# Design review of a minibinder against gas vesicle protein K

The target was bacterial gas vesicle protein K, possibly a single domain of it: MQRAARPPRWNADPEEVRRAVLKLVLTLVELIRQLLERQAIRRMEAGTLTDDETESVGLALMRLHETIQDLARDFDISPDELNLDLGPAGKLM

The starting design was a minibinder of 66 residues: EFSIAEAFVLLYGDAGDEELRENFDEVKEEYAEENPDVDPPLLSFIFETLFDLFIDYLRRYRRRRQ

Predicted starting complex, target first:
């Protein structure tokens, strides 16, 4: 890691560590949401879901999306940060 | 109340391995296009890990239905 790396932290700020962990977890949950959404679209196009099943899945995915957005907002994590970019730490791995 | 776990089982419970693989590959490709700075080996590792977890969960789910 040779570009713009931040200095190593001797005493990790608990708030910073908590935020980084939350960012990672929310990114993984967002990936799971996209996997479920893609399969839901596939099933709807194939006609293999009843109307009730389609509504139930849609509501569950909408609630998941809203929860991800609410948690990100509560912790000042922007939508651009919900990716797998771990910054300098990710590049050191 | 319909949970995410119930949605997963509804959507993937009868999916064969090939259908699961196709869905995962499509989502990974779209994610890579939208996030070009993500390290490709890291992205592949994460998606393969998720695939293995989905397969393991589905195998357990199907056994309990017998």
């Amino acid at each position: 890691m040779q570009r713009a790396a931040r200095p190593p932290r001797w005493n990790a700020d608990p708030e910073e560590v908590r935020r980084a962990v939350l960012k990672l977890v929310l990114t993984l949950v967002e990936l799971i949401r996209q996997l479920l959404e893609r399969q839901a679209i596939r099933r709807m196009e194939a006609g293999t879901l009843t109307d009730d099943e389609t509504e139930s899945v849609g509501l569950a995915l909408m609630r998941l999306h809203e929860t991800i957005q609410d948690l990100a907002r509560d912790f000042d994590i922007s939508p651009d940060e919900l990716n797998l970019d771990l910054g300098p730490a990710g590049k050191l791995m | 109340e319909f949970s995410i776990a119930e949605a997963f089982v509804l959507l993937y419970g009868d999916a064969g391995d090939e259908e699961l693989r196709e869905n995962f590959d499509e989502v990974k490709e779209e994610y890579a296009e939208e996030n070009p700075d993500v390290d490709p080996p890291l992205l592949s590792f994460i998606f393969e890990t998720l695939f293995d977890l989905f397969i393991d969960y589905l195998r357990r789910y199907r056994r309990r239905r017998q």

The site was largely helical. The binder's first helix covered a hydrophobic patch formed by target L36, A40, L49, V57, A60 and L64. Its second helix ran past target L35 and a polar edge of R38, Q39 and R42, while its third met target L31, I32 and the loop residue L84. All structures and binding outcomes described here were computed, not measured.

## The loop edge and the first helix

The first step changed L to V at position 42, and predicted binding stayed about the same. Binder L42, in the third helix, had only grazed target L84, and the shorter valine made no lasting contact. Binder Y31 also lost its hydrogen bond to the backbone of target L84, at no apparent cost. The starting sequence remained the working design.

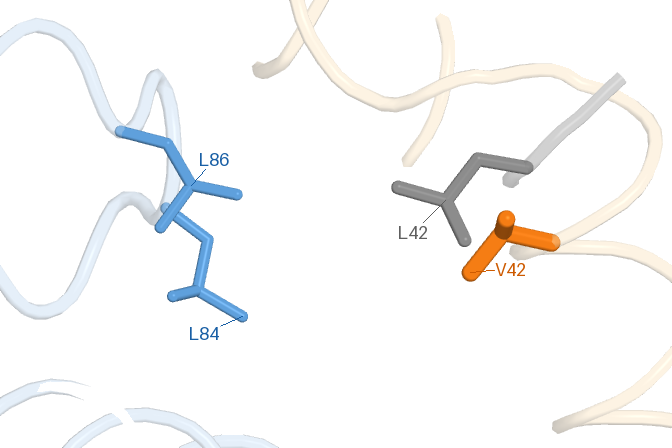
L to V at position 42, with the old side chain in gray, the new one in orange, and target L84 and L86 in blue. These views use one predicted model apiece and draw its polar contacts as dashes; some don't hold up in repeat predictions, and the text doesn't count them.

Changing L to M at position 11 was predicted to destabilize the complex. Binder L11 had nestled among target L36, Q39, A40 and V57, with backbone hydrogen bonds to Q39 and R43. Methionine also reached target R43 and L49 but lost the backbone bond to R43. The compact, branched leucine may have seated the helix better, and it was retained.

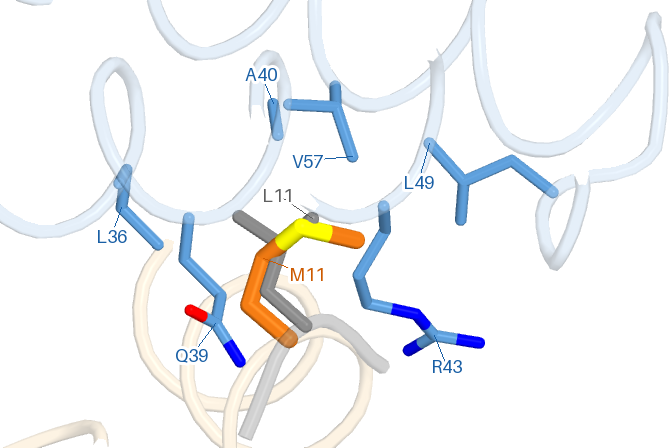
L to M at position 11, among target L36, Q39, A40, R43, L49 and V57.

Y to N at position 12, together with A to Y at position 15, gave a poorer predicted binder and was dropped. Binder Y12 had lain against target L35, L36 and Q39 and bonded to the L35 backbone, whereas asparagine offered only a hydrogen bond to Q39. In the binder's adjoining loop, the new Y15 leaned on target R43. The missing ring at position 12 was a plausible cause, though neither change was tested alone.

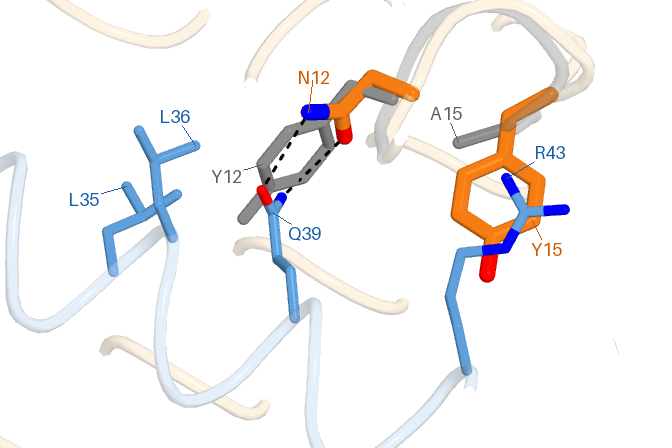
Y to N at position 12 and A to Y at position 15, with target L35, L36, Q39 and R43.

The next step paired L to F at position 10 with L to V at position 42, and the modelled interaction got much weaker. In the first helix, binder F10 kept leucine's partners, target L49, E53 and V57. It gained a backbone hydrogen bond to target R43 while binder L11 lost its own, and binder V42 again had no stable partner. Since the valine alone had been neutral, suspicion fell on the phenylalanine. Neither was kept.

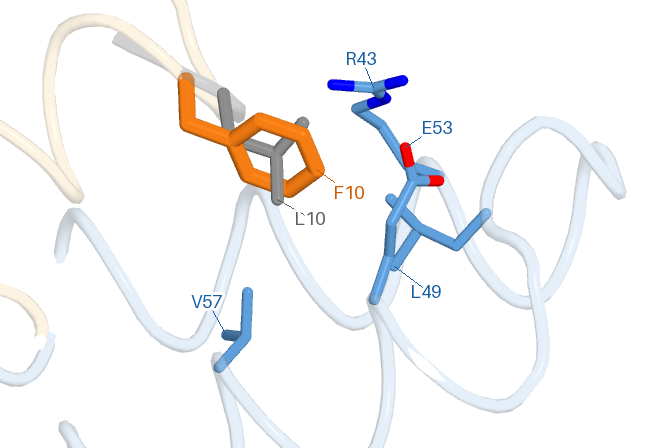
L to F at position 10, beside target R43, L49, E53 and V57.

## The polar edge and its hydrophobic neighbors

With N to D at position 23, predicted binding was far weaker. Binder N23, in the second helix, had rested against target R38 and Q39 and hydrogen-bonded to the L35 backbone. Aspartate traded these contacts for a salt bridge to target R42, while binder E22 lost its bridge to that arginine. The added charge seemed to compete for a partner already in use, and asparagine stayed.

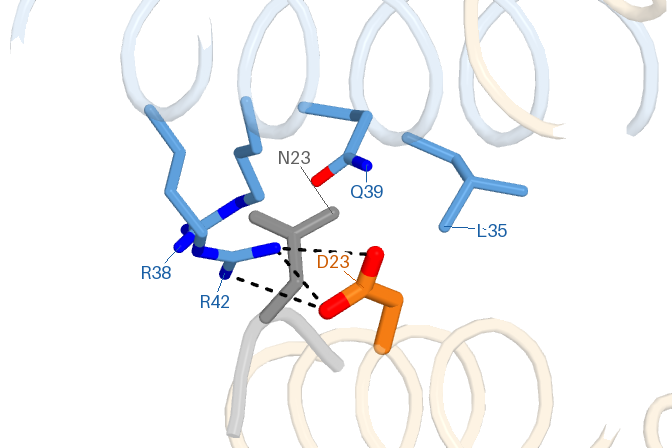
N to D at position 23, facing target L35, R38, Q39 and R42.

L to F at position 11 made the design much less likely to bind, by the model. The binder could not be placed reliably on the target, so there were no new contacts to compare. The ring may have been too bulky for the space between target L36, A40 and V57, and the change was discarded.

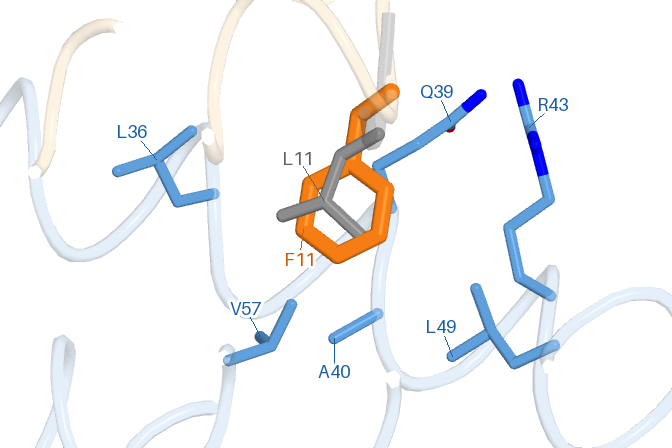
L to F at position 11, with target L36, Q39, A40, R43, L49 and V57.

Combining Y to I at position 31 with F to W at position 47 was predicted to destabilize the complex greatly. Binder Y31 had spanned target L31, N83 and L84 from the second helix, but isoleucine only brushed the target. In the third helix, binder W47 kept the contact with target L31 and added L35. Either the lost tyrosine or the larger tryptophan could have been responsible, and both changes were set aside.

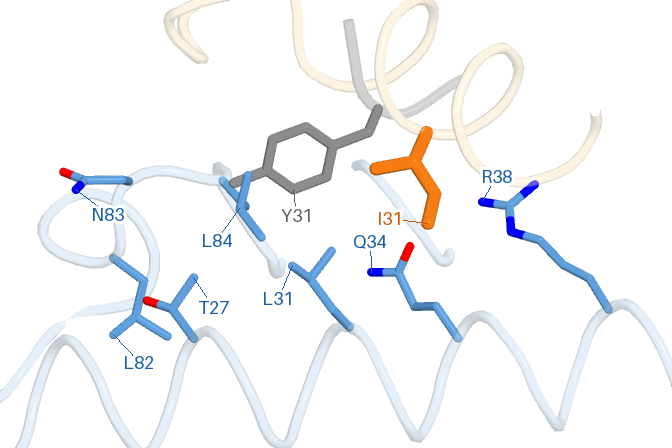
Y to I at position 31, near target residues including L31, Q34, R38, N83 and L84.

A to E at position 15 with N to D at position 23 produced a much poorer predicted binder, which was not retained. Binder E15 found no steady partner, and D23 again paired with target R42 as binder E22 lost that bridge. The binder also shifted on the site. The result resembled that of aspartate alone, with no sign of rescue by the glutamate.

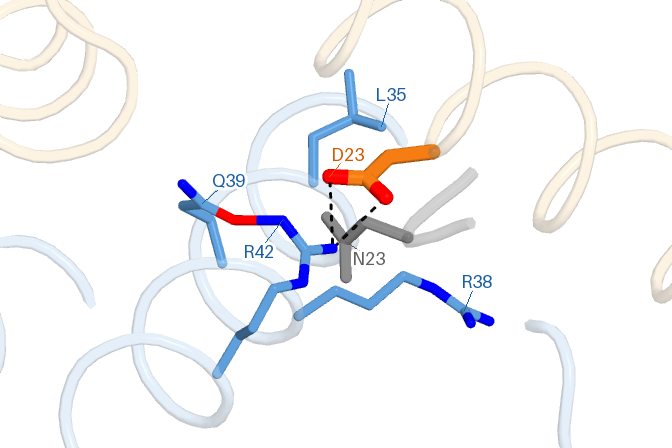
N to D at position 23, shown with target L35, R38, Q39 and R42.

## The patch around target V57

Tested alone, L to F at position 10 left the modelled interaction far weaker. The ring still met target L49, E53 and V57, and its backbone bonded to R43. Elsewhere, binder N23 lost its bond to the target L35 backbone, and binder V38 left target L84. This step showed that phenylalanine was enough to cause a large loss, although the local contacts did not reveal why.

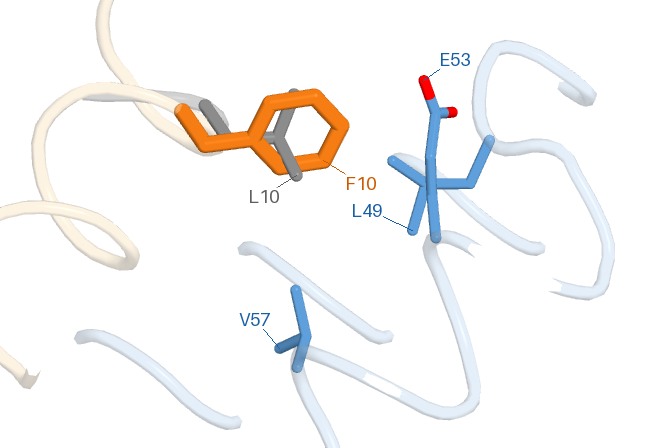
L to F at position 10, against target L49, E53 and V57.

Predicted binding was also much weaker after L to H at position 10. Histidine touched and hydrogen-bonded to target E53 but gave up L49 and V57. Taken with the phenylalanine result, this suggested that the patch suited an aliphatic side chain better than a flat ring, polar or otherwise.

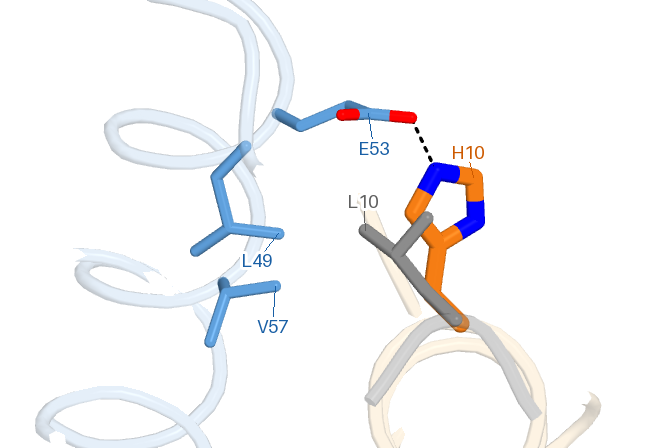
L to H at position 10, next to target L49, E53 and V57.

I to V at position 4, combined with L to F at position 10, gave a far poorer predicted binder. In the first helix, the smaller V4 held target L64 but lost A60, and binder F10 made the same contacts as before. The known cost of phenylalanine obscured any effect of the valine. The working design was still the starting sequence.

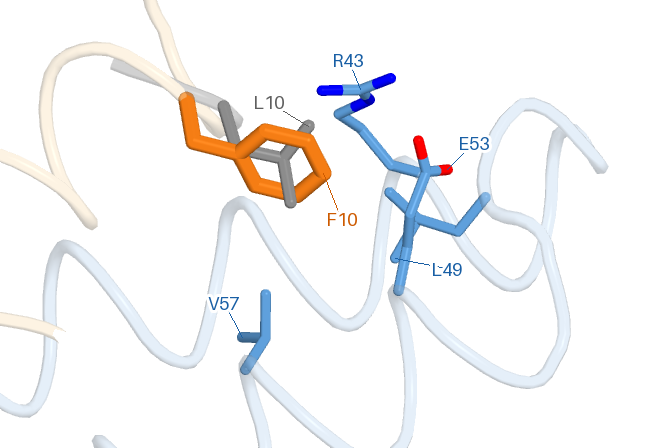
L to F at position 10, with target R43, L49, E53 and V57.

## Target L35 and the rim of the site

F to V at position 24, together with L to V at position 53, was predicted to stabilize the complex. Binder V24, in the second helix, kept the contact with target L35, while position 53, in the third, had no steady target contact before or after. Binder I4 gained target L36, binder L11 gained target L49, and binder N23 moved its hydrogen bond from the target L35 backbone to Q39. Binder L50 lost target I32. The smaller side chains may have let the helices settle differently, but neither could be credited alone. Both entered the working design.

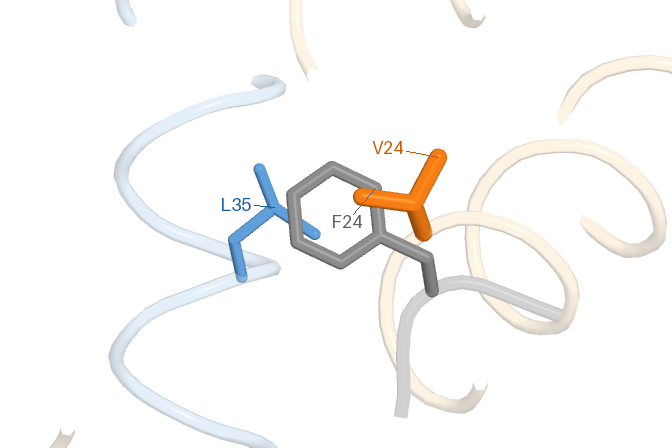
F to V at position 24, beside target L35.

E to S at position 18 with E to K at position 34 left predicted binding essentially unchanged. Both lay in the second helix, where position 18 engaged the target with neither side chain. Binder E34 had bonded to target N83 and touched K91, whereas lysine simply rested against N83. These peripheral contacts appeared to matter little, and the pair was not adopted.

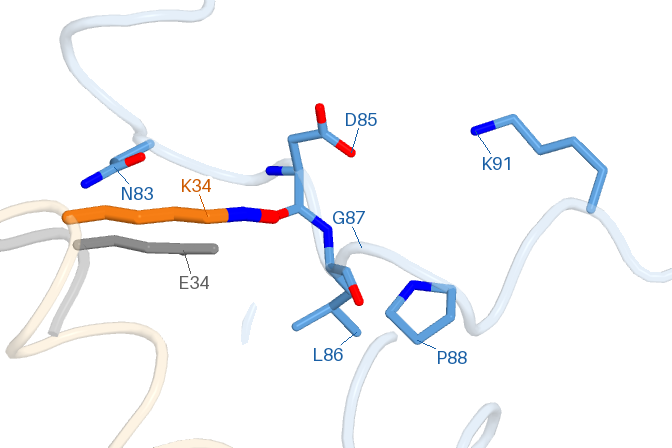
E to K at position 34, near target residues including N83, D85 and K91.

After F to M at position 2, the modelled interaction got stronger. In the binder's N-terminal loop, both side chains lay against target S56 and V57, and the only difference elsewhere was that binder Y31 left target T27. The contacts did not explain the gain, though flexible methionine may have fitted this surface more easily than a rigid ring. M2 joined V24 and V53 in the working design.

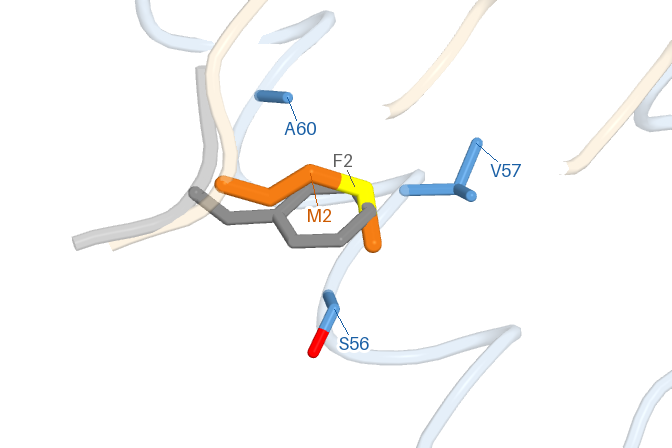
F to M at position 2, over target S56, V57 and A60.

## The target's arginines and the loop at N83

Shortening E to D at position 30 made no appreciable difference to predicted binding. Either acid formed a salt bridge from the second helix to target R38, suggesting that reach was not critical here. The working design kept glutamate.

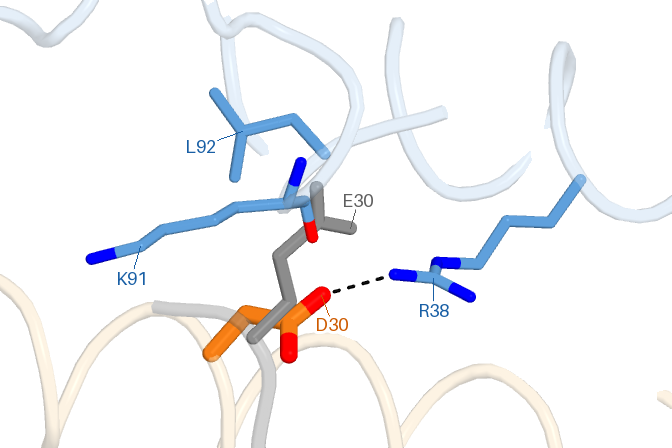
E to D at position 30, with target R38, K91 and L92.

L to F at position 11 with E to Q at position 26 made the design far less likely to bind, by the model, and was rejected. Binder F11 retained leucine's contacts and added packing against target R43. However, binder L10 lost its backbone bond to that arginine, and binder Y12 no longer lay against target L35. Binder Q26 replaced a salt bridge to target R38 with a neutral hydrogen bond. Crowding by the ring would fit the earlier result for F11 alone, though the lost charge may have contributed.

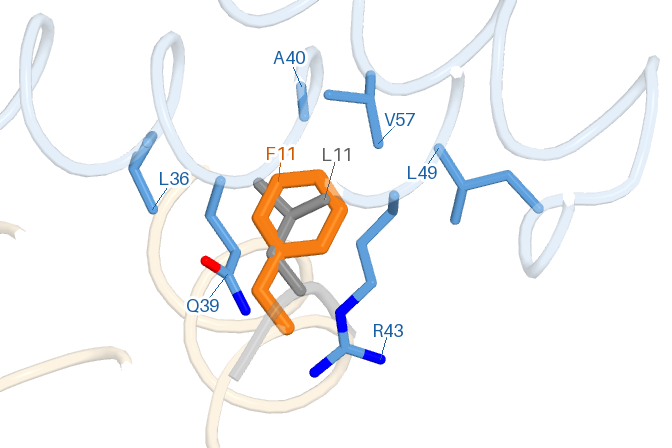
L to F at position 11, among target L36, Q39, A40, R43, L49 and V57.

E to R at position 34 with I to F at position 46 yielded a comparable predicted binder. Binder E34 had no steady contact in this working design, and arginine only skimmed target Q34. In the third helix, binder F46 exchanged a glancing contact with target L28 for packing against L31, which binder L50 lost. One hydrophobic contact may simply have replaced another, and the pair was not carried forward.

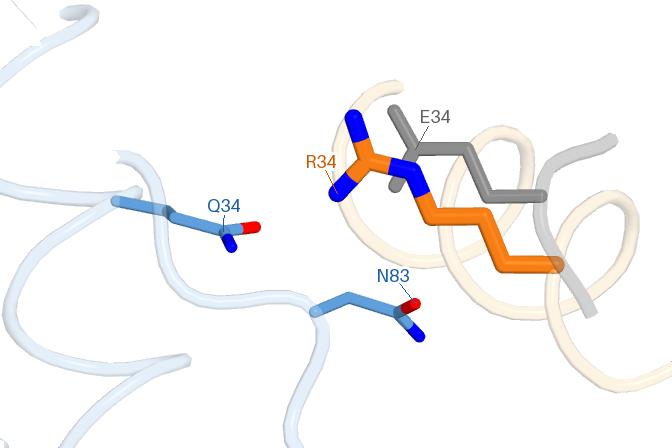
E to R at position 34, near target Q34 and N83.

On its own, E to R at position 34 left the modelled interaction about as strong as before. Arginine lay against target N83 and hydrogen-bonded to it, and binder Y31 regained target T27. A polar bond at the rim may have gained little over contact with water, and the change was not kept.

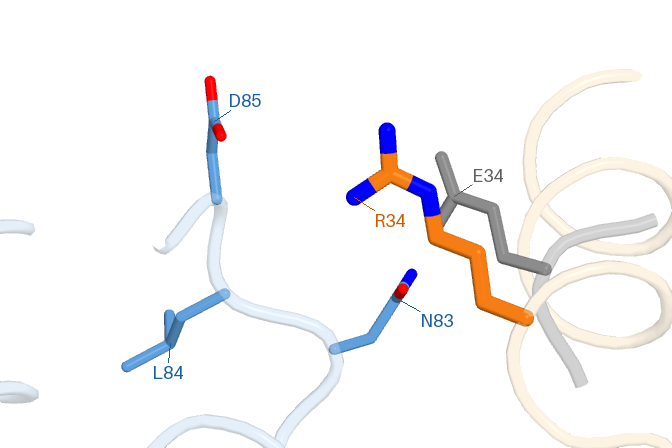
E to R at position 34, beside target N83, L84 and D85.

## The whole interface

The best design carried F to M at position 2, F to V at position 24 and L to V at position 53. It was a better predicted binder than the start, with a confidently modelled interface.

Its sequence was: EMSIAEAFVLLYGDAGDEELRENVDEVKEEYAEENPDVDPPLLSFIFETLFDVFIDYLRRYRRRRQ

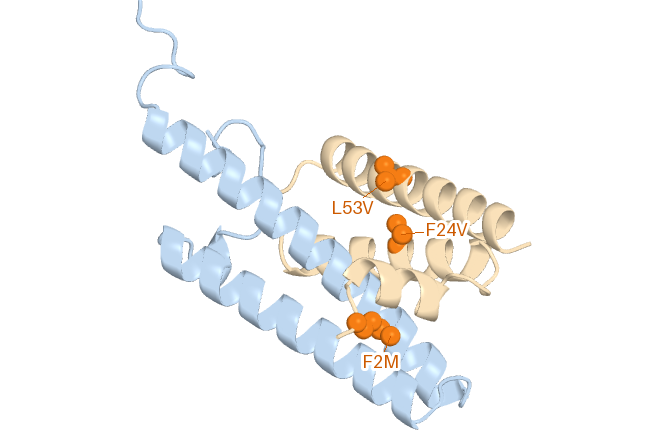
The final complex, with the target in pale blue, the binder in pale orange and the side chains that differ from the start as orange spheres.

The predictions favored leucine at binder positions 10 and 11, where the first helix met the target's hydrophobic patch and offered backbone hydrogen bonds to target R43. They preferred methionine to phenylalanine at position 2, and valines at positions 24 and 53 as a pair. Binder Y12, Y31 and F47 appeared worth keeping against target L35 and L31, although that evidence came only from paired changes.

Along the polar edge, the predictions favored neutral asparagine at binder position 23, with the acids at 22, 26 and 30 pairing with target R42 and R38. Binder positions 18, 34, 42 and 46 tolerated the changes tried without benefit. The changes to avoid, by the model, were phenylalanine or histidine at position 10, methionine or phenylalanine at position 11, and aspartate at position 23, even where they added contacts.